Client: The target is methylated-DNA--[protein]-cysteine S-methyltransferase from Bacteroidota.

Target sequence: MFSSCVPSPAGYFVAESDGKSLSRCYFSDTAPVGVSDPFTEQAAHWFRLYLTDPGTPLPHFELPAASDFSKLVWRALLRIPPGGSTTYLSLARQLGGNQYSRAVGAAVGANPLLVLIPCHRVIGSDGSLTGYAGGIHRKEWLLAHEGLISGVQPSLFPGS

Starting minibinder sequence: SRIIFVPAYYYVFFLLFAKPEISKKEAFRRFYAFMREVFGDALTDKELRELFEKVYKLAVKRLQ

Computed backbone of the complex, before any changes:
């Protein structure tokens, strides 16, 4: 198993690989010690650029092994640009109807590649952040970084 | 700018959230190291100190 990490405001962004593709991306309070591979290096390079430019285009990567439904949900998430958002309800409707809302929520929560698959861009219909596999404060930071929310007092960002 | 200010604020927020007992002096040392690692010399030492004072105050207020 290979890994790379990048410091961020919210701890270390960690990318893991099985040597054939990315297997996990997550946040950690400590920097893991590990050997990198081309997949983890590509994710880390992207994240360093993302820290200074949220609009940095994603690298190509394969979706991890999962159910067809989970992959369908994750592909839909990948169409949401930085600074954009959707709701769980809208995503369910897009994928076949309101009856899928719970299954969509489960698939969003099971995202193995945090930030790369942008599950942080899915919010509640009432605008609430609801939850995030990396923790709700990290979701807040990511959304503020991408410009969707202020994340801090409005006076902090005068006219930006 | 938002590109610098948002990471600066959230770094201090997460630091105080995880370690509420940390001294302001130690928080600045960690903030300085982080900002230099990510942004290099984009800001002078004076600008980093001024930025730290702003974001520290906001993070403390947020966590009250």
């Amino acid at each position: 198993m290979f890994s790379s990490c990048v410091p961020s405001p919210a701890g270390y962004f960690v990318a893991e690989s099985d040597g054939k593709s990315l297997s996990r991306c997550y946040f950690s309070d400590t920097a893991p010690v590990g050997v990198s591979d081309p997949f983890t290096e590509q994710a880390a390079h992207w994240f360093r650029l993302y820290l200074t430019d949220p609009g940095t285009p994603l690298p190509h990567f394969e979706l991890p092994a999962a159910s067809d439904f989970s992959k369908l949900v994750w592909r839909a998430l990948l169409r949401i640009p930085p600074g954009g958002s959707t709701t769980y309800l809208s995503l369910a409707r897009q994928l076949g109807g309101n009856q899928y809302s719970r299954a969509v929520g489960a698939a969003v929560g099971a995202n193995p590649l945090l930030v790369l698959i942008p599950c942080h861009r899915v919010i509640g219909s009432d605008g609430s952040l609801t939850g995030y596999a990396g923790g709700i404060h990290r979701k807040e930071w990511l959304l503020a970084h991408e410009g969707l929310i202020s994340g801090v007092q409005p006076s902090l960002f005068p006219g930006s | 700018s938002r590109i610098i200010f948002v990471p600066a604020y959230y770094y201090v927020f997460f630091l105080l959230f995880a370690k509420p007992e940390i001294s302001k002096k130690e928080a600045f040392r960690r903030f300085y190291a982080f900002m230099r690692e990510v942004f290099g010399d984009a800001l002078t030492d004076k600008e980093l100190r001024e930025l730290f004072e702003k974001v520290y105050k906001l993070a403390v207020k947020r966590l009250q």

Consultant: The structures and effects I describe are computed by a prediction model, not measured, so real binding may differ.

Client: The binder's K54, in helix 3, has no lasting contact with the target. With K54E, does the binder become less sticky?

Consultant: No, it is predicted to be about equally sticky. E54 also stays clear of the target, which probably explains why reversing the charge matters little. Elsewhere, binder V6 loses touch with target F157, and binder L58 with target L156. The starting design remains the current lead.

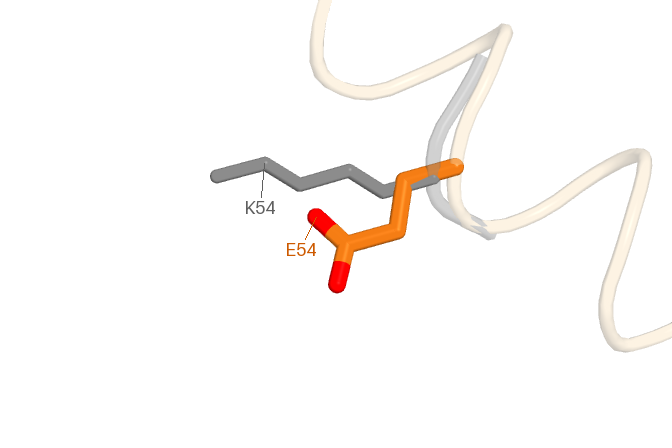
K54E has no target residue near enough to draw; close-ups show the old side chain in gray, the new one in orange and target residues in blue. Here and below, any dashes link polar atoms that lie close in one sampled model; a bond that most other predictions lack is treated as absent in the text.

Client: R62, also in helix 3, forms a salt bridge with target E140. Is R62E likely to gain or lose affinity?

Consultant: It is likely to lose a great deal. The model can no longer place the binder with confidence, so there are no reliable contacts to describe. Presumably an attraction has become a repulsion between two carboxylates. R62 stays.

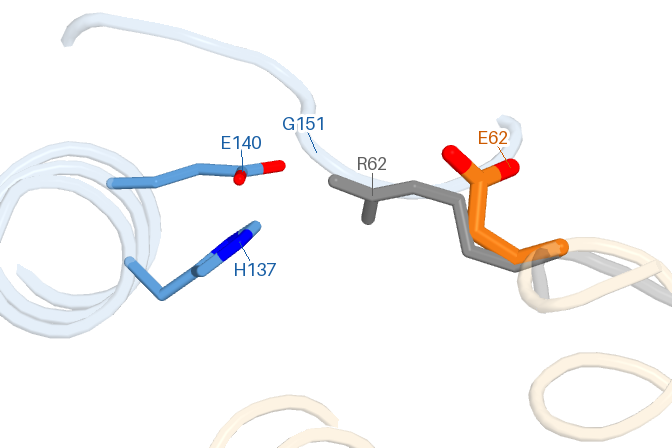
R62E with target H137, E140 and G151.

Client: Binder K25, in helix 2, doesn't engage the target. What's the likely effect of K25E?

Consultant: Likely no real change in binding. E25 doesn't engage it either, suggesting that charge reversal is tolerated away from the interface. The current lead is unchanged.

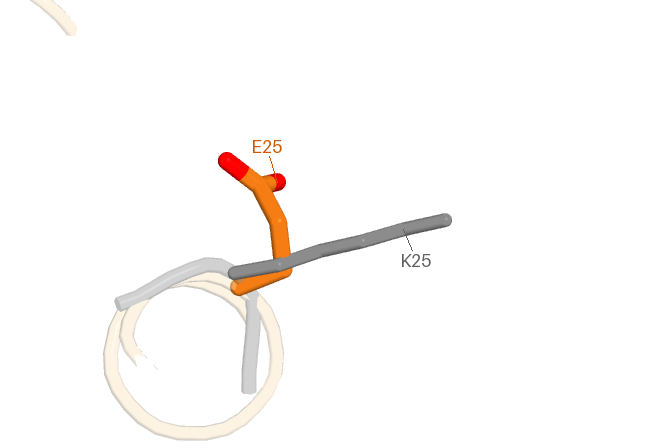
K25E, with no target residue close enough to show.

Client: F17, in the binder's helix 1, rests against target H137. Does F17R make the binder less sticky?

Consultant: No, the prediction is that it becomes stickier. R17 still lies against H137, while binder R2 gains contact with target G147 and loses its hydrogen bond to the backbone of target A144. A polar side chain may suit this spot better than a greasy ring, though the contacts don't settle it. This mutant becomes the current lead.

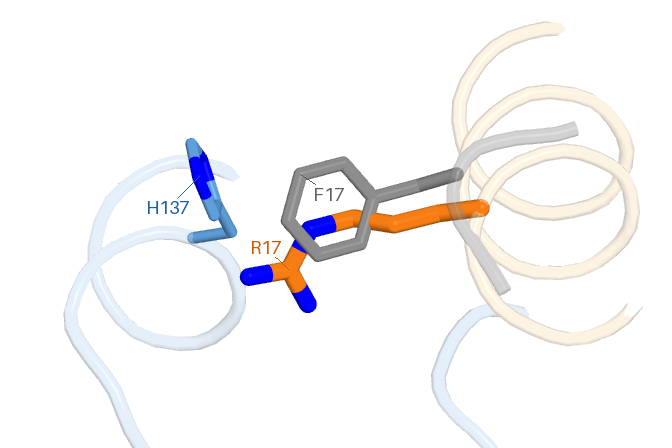
F17R beside target H137.

Client: Y10, in helix 1, hydrogen-bonds to target E140 and sits against E140, W141 and V152. Would you expect Y10H to gain or lose affinity?

Consultant: I would expect a large loss. H10 touches target P9, W141 and A144 but leaves E140, and the binder settles in a different position. Binder Y9 picks up contacts along target V152 to P154, while binder R2, I3 and V6 each give up a contact. The smaller, more polar ring probably fills this site poorly. Y10 is kept.

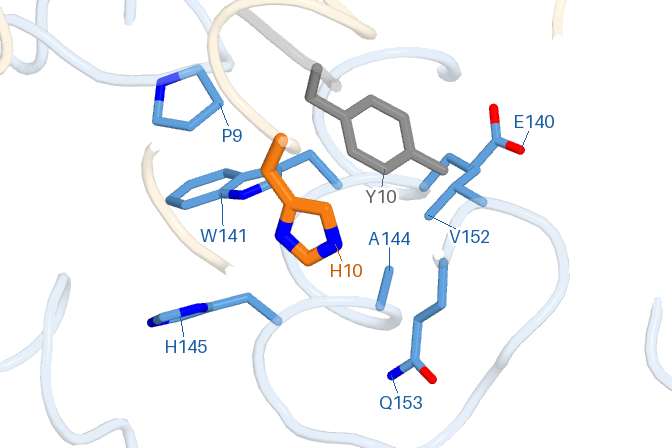
Y10H among target residues including P9, E140, W141 and A144.

Client: The current lead's R17 lies against target H137. What is R17S likely to do?

Consultant: Binding probably holds, even though S17 makes no lasting contact with the target. That suggests the earlier predicted gain owed more to removing phenylalanine than to anything specific to arginine. The current lead keeps R17.

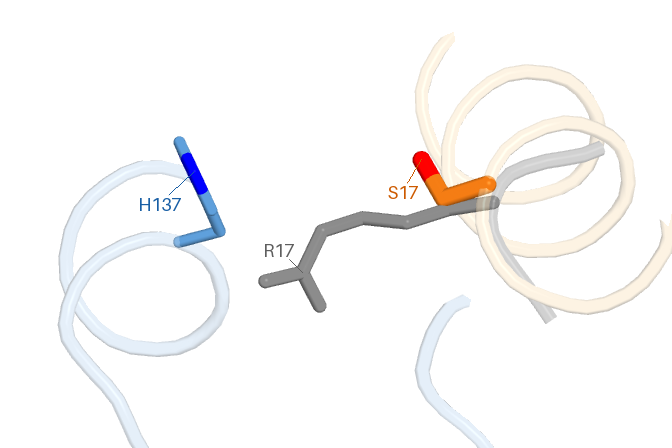
R17S beside target H137.

Client: F14, in helix 1, touches target P9, A10, H137 and R138. Is the F14L mutant less sticky?

Consultant: Yes, it is predicted to be less sticky. L14 reaches A10 and H137 but not P9 or R138. Binder R17 gains a hydrogen bond to H137, but binder R2, I3 and V6 lose contacts. Leucine seems too small to span the target's loop and helix as the phenyl ring does, so F14 stays.

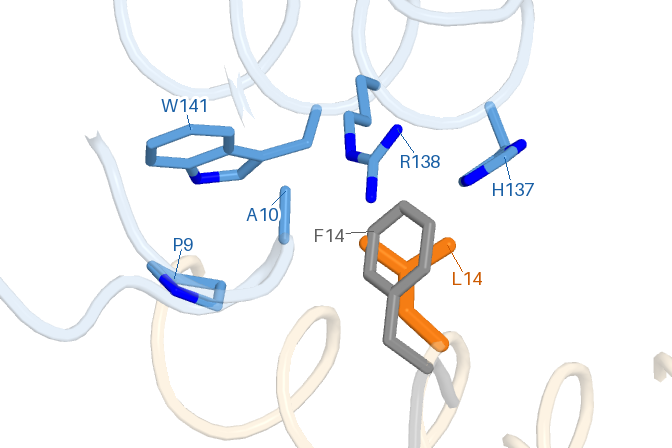
F14L with target P9, A10, H137, R138 and W141.

Client: I3, near the start of helix 1, nestles against target T52 and P54. Assess whether I3N gains or loses affinity.

Consultant: It is likely to lose affinity. N3 only grazes target L51 and T52, and binder R2 loses target G147. A polar amide is probably a poor substitute for branched hydrocarbon against a proline ring and a threonine methyl group. I3 is retained.

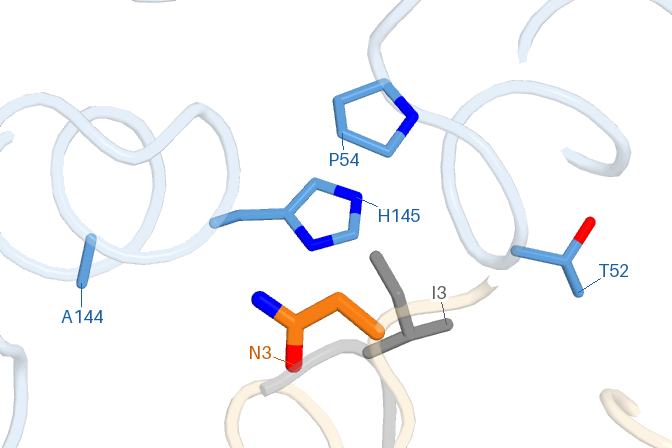
I3N with target T52, P54, A144 and H145.

Client: Y11, in the binder's helix 1, leans on target P9. What's the likely effect of Y11W?

Consultant: Likely a loss in binding. W11 still leans on P9, so the contacts don't explain the result. The bulkier indole may simply fit less comfortably. Y11 stays.

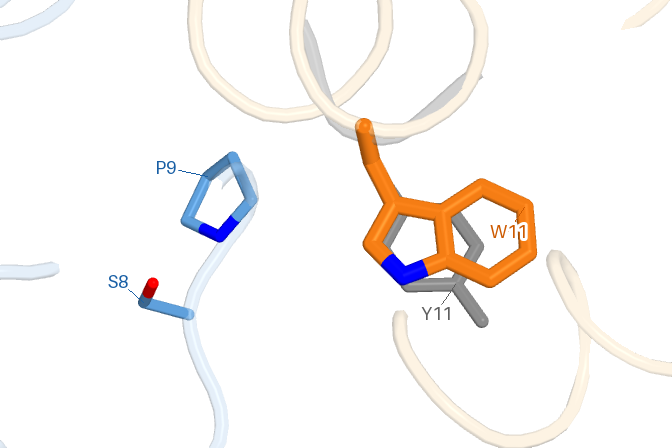
Y11W next to target S8 and P9.

Client: In the current lead, R2 at the tip of helix 1 touches target G147. Does R2Y leave the binder less sticky?

Consultant: Yes, less sticky according to the prediction. Y2 merely brushes target L156, and binder I3 loses target P54. In this design, tyrosine seems to find no good resting place and may unsettle its neighbor. The mutation is not carried forward.

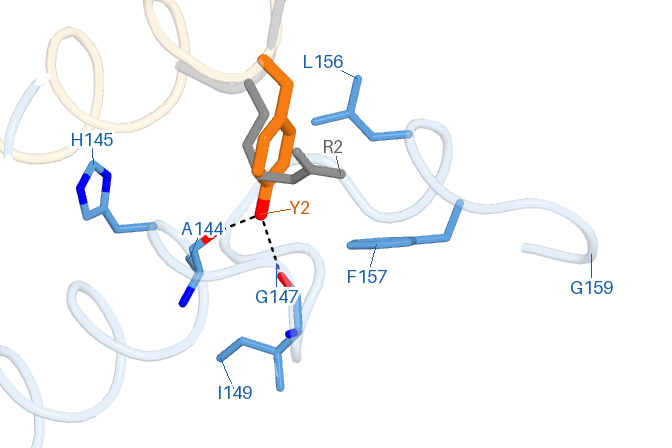
R2Y with target residues including A144, H145, G147 and L156.

Client: The binder's P7, within helix 1, makes only glancing contact with target P9 and L51. Is P7N likely to gain or lose affinity?

Consultant: It is likely to gain affinity. N7 sits against P9 and hydrogen-bonds to target W141 and H145. Binder I3 now reaches H145, and binder R2 trades target G147 for a hydrogen bond to the backbone of target A144. Asparagine offers polar groups that proline lacks, and removing proline may also ease strain in the helix; either could help. This mutant, carrying F17R and P7N, becomes the current lead.

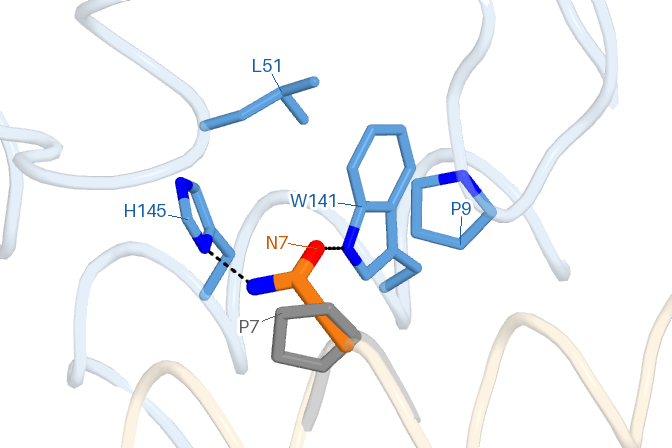
P7N with target P9, L51, W141 and H145.

Client: Next door, binder A8 has no persistent contact with the target. What should I expect from A8G?

Consultant: Likely no real change in binding. G8 has no such contact either. Glycine tends to weaken helices, but no cost is apparent here. The current lead keeps A8.

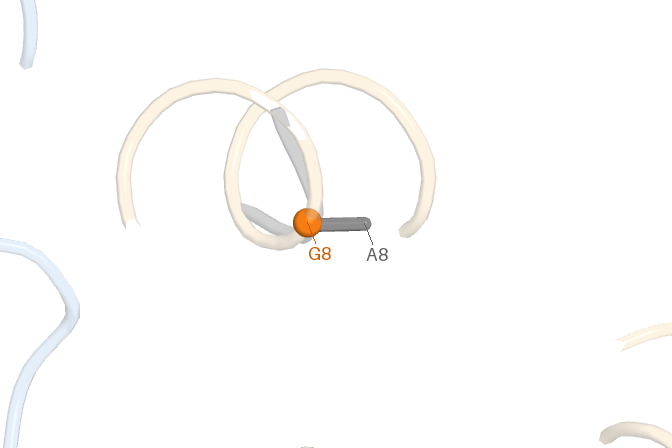
A8G, with no target residue near enough to appear.

Client: L58, in the binder's helix 3, touches target L156. With L58F, does stickiness fall?

Consultant: No, the modelled binder is about equally sticky. F58 keeps L156 and also reaches target Q153. This loop near the end of the target seems to accept either hydrophobic side chain without rewarding extra bulk. L58 stays.

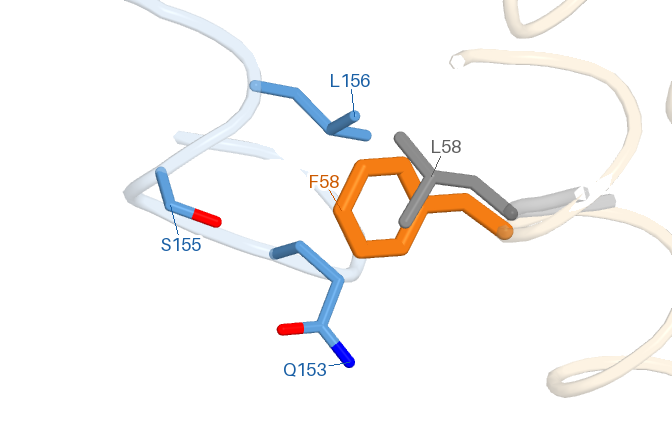
L58F with target Q153, S155 and L156.

Client: E21 is in a binder loop and doesn't engage the target. Would E21K gain or lose affinity?

Consultant: Likely neither; affinity probably holds. K21 also stays off the target, so its charge presumably has little to act on. The current lead stands.

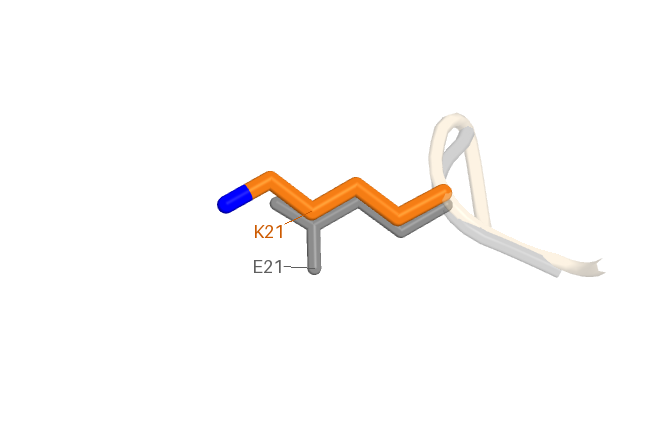
E21K, with no target residue within drawing range.

Client: Binder Y10 now hydrogen-bonds to target E140 and lies against E140, W141 and A144. What's the likely effect of Y10F?

Consultant: Likely little change in binding. F10 cannot make the hydrogen bond, but it lies against target E140, W141 and G151. Taken with the histidine result, this suggests that the six-membered ring matters more than the hydroxyl. The current lead keeps Y10.

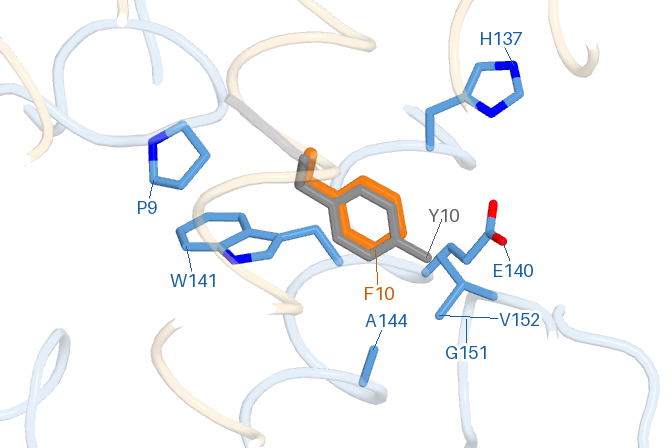
Y10F amid target residues including E140, W141, A144 and G151.

Client: F34, in the binder's helix 2, covers target P7, S8 and P9. Does F34Q make the binder less sticky?

Consultant: Yes, it is predicted to be less sticky. Q34 only skims that stretch, and binder E37 loses target P7. Binder N7 swaps its hydrogen bonds to target W141 and H145 for one to the backbone of target L51. Aromatic rings stack well against prolines, and a flexible polar chain probably cannot replace that surface. F34 stays.

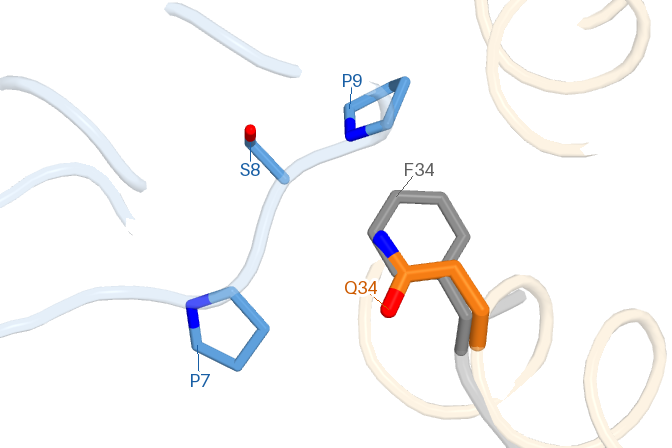
F34Q with target P7, S8 and P9.

Client: Binder R2 now hydrogen-bonds to the backbone of target A144 and H145 and touches target F157. Assess whether R2K gains or loses affinity.

Consultant: Likely neither. K2 holds no lasting contact with the target, and binder I3 loses H145, yet predicted affinity is about the same. Those hydrogen bonds may add little, perhaps because water competes for them at the end of the helix. The current lead keeps R2.

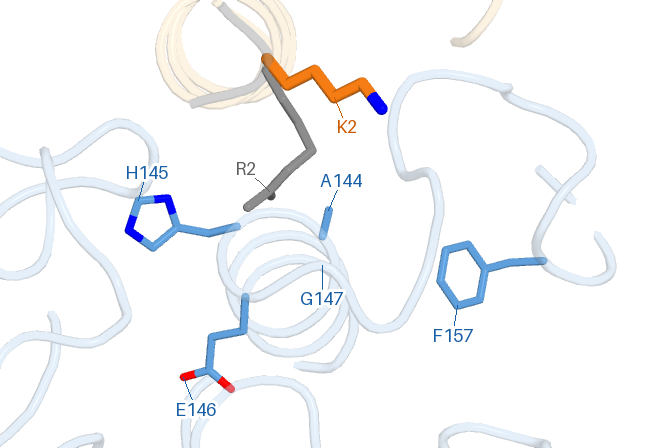
R2K with target residues including A144, H145 and F157.

Client: Starting from those same R2 contacts, what's the likely effect of R2Y now that the binder has N7?

Consultant: Likely no real change in binding this time. Y2 hydrogen-bonds to the backbone of target A144 and rests against A144 and F157. Its effect apparently depends on the surrounding design, since it found no such seat before P7N. Binder N7 again exchanges target W141 and H145 for the backbone of target L51, so those particular hydrogen bonds may be dispensable. R2 stays.

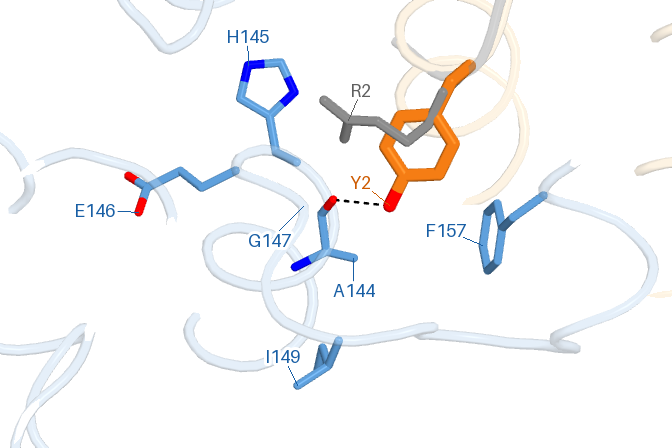
R2Y in the N7 binder, with target residues including A144, H145 and F157.

Client: Take binder Y10 again, hydrogen-bonded to target E140 and set against E140, W141 and A144. Is the Y10M mutant less sticky?

Consultant: Yes, it is expected to be less sticky. M10 touches target E140, W141 and G151, as phenylalanine did, but its neighbors rearrange. Binder F13 loses target H137, binder F14 trades target P9 and R138 for W141, and binder Y9 and R62 pick up G151. A broad, rigid ring probably organizes this patch better than flexible methionine or smaller histidine. Y10 is kept.

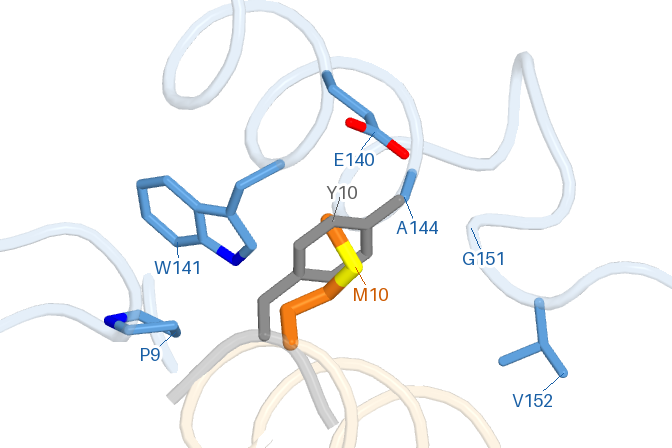
Y10M with target residues including E140, W141, A144 and G151.

Client: Which design comes out best overall?

Consultant: The current lead, with F17R and P7N. It is predicted to bind far better than the starting design, and its interface is modelled with confidence.

Final sequence: SRIIFVNAYYYVFFLLRAKPEISKKEAFRRFYAFMREVFGDALTDKELRELFEKVYKLAVKRLQ

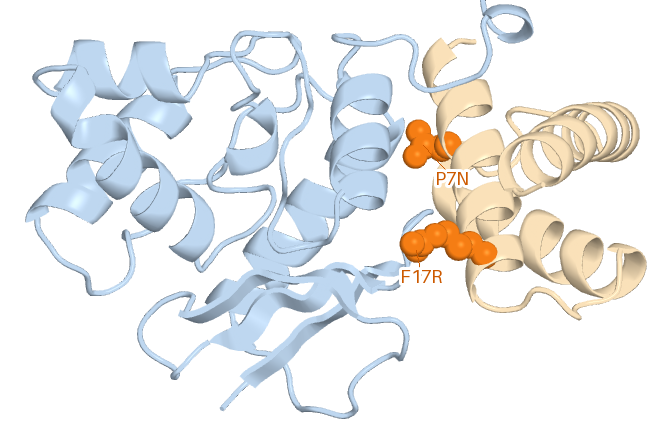
The final complex, with the target in pale blue, the binder in pale orange and the side chains that differ from the start as orange spheres.

Client: What does this target want from a binder?

Consultant: The predictions favor aromatic rings at the heart of the interface. Binder position 10 needs tyrosine or phenylalanine against target E140 and W141. Binder F14 links the target's P9 loop to H137 and R138, binder F34 covers target P7 to P9, and binder position 11 prefers tyrosine to tryptophan beside that same P9.

Around these, the predictions favor hydrophobic isoleucine at binder position 3 against target T52 and P54, and arginine at binder position 62 opposite target E140. They prefer asparagine to proline at binder position 7, and a polar residue to phenylalanine at binder position 17. Binder positions 8, 21, 25, 54 and 58 tolerate the mutations tried, as does position 2 once N7 is present.

The changes predicted to cost most are a negative charge at binder position 62 and histidine at position 10. It also looks best to avoid methionine at 10, a smaller side chain such as leucine at 14, and polar replacements at 3 or 34.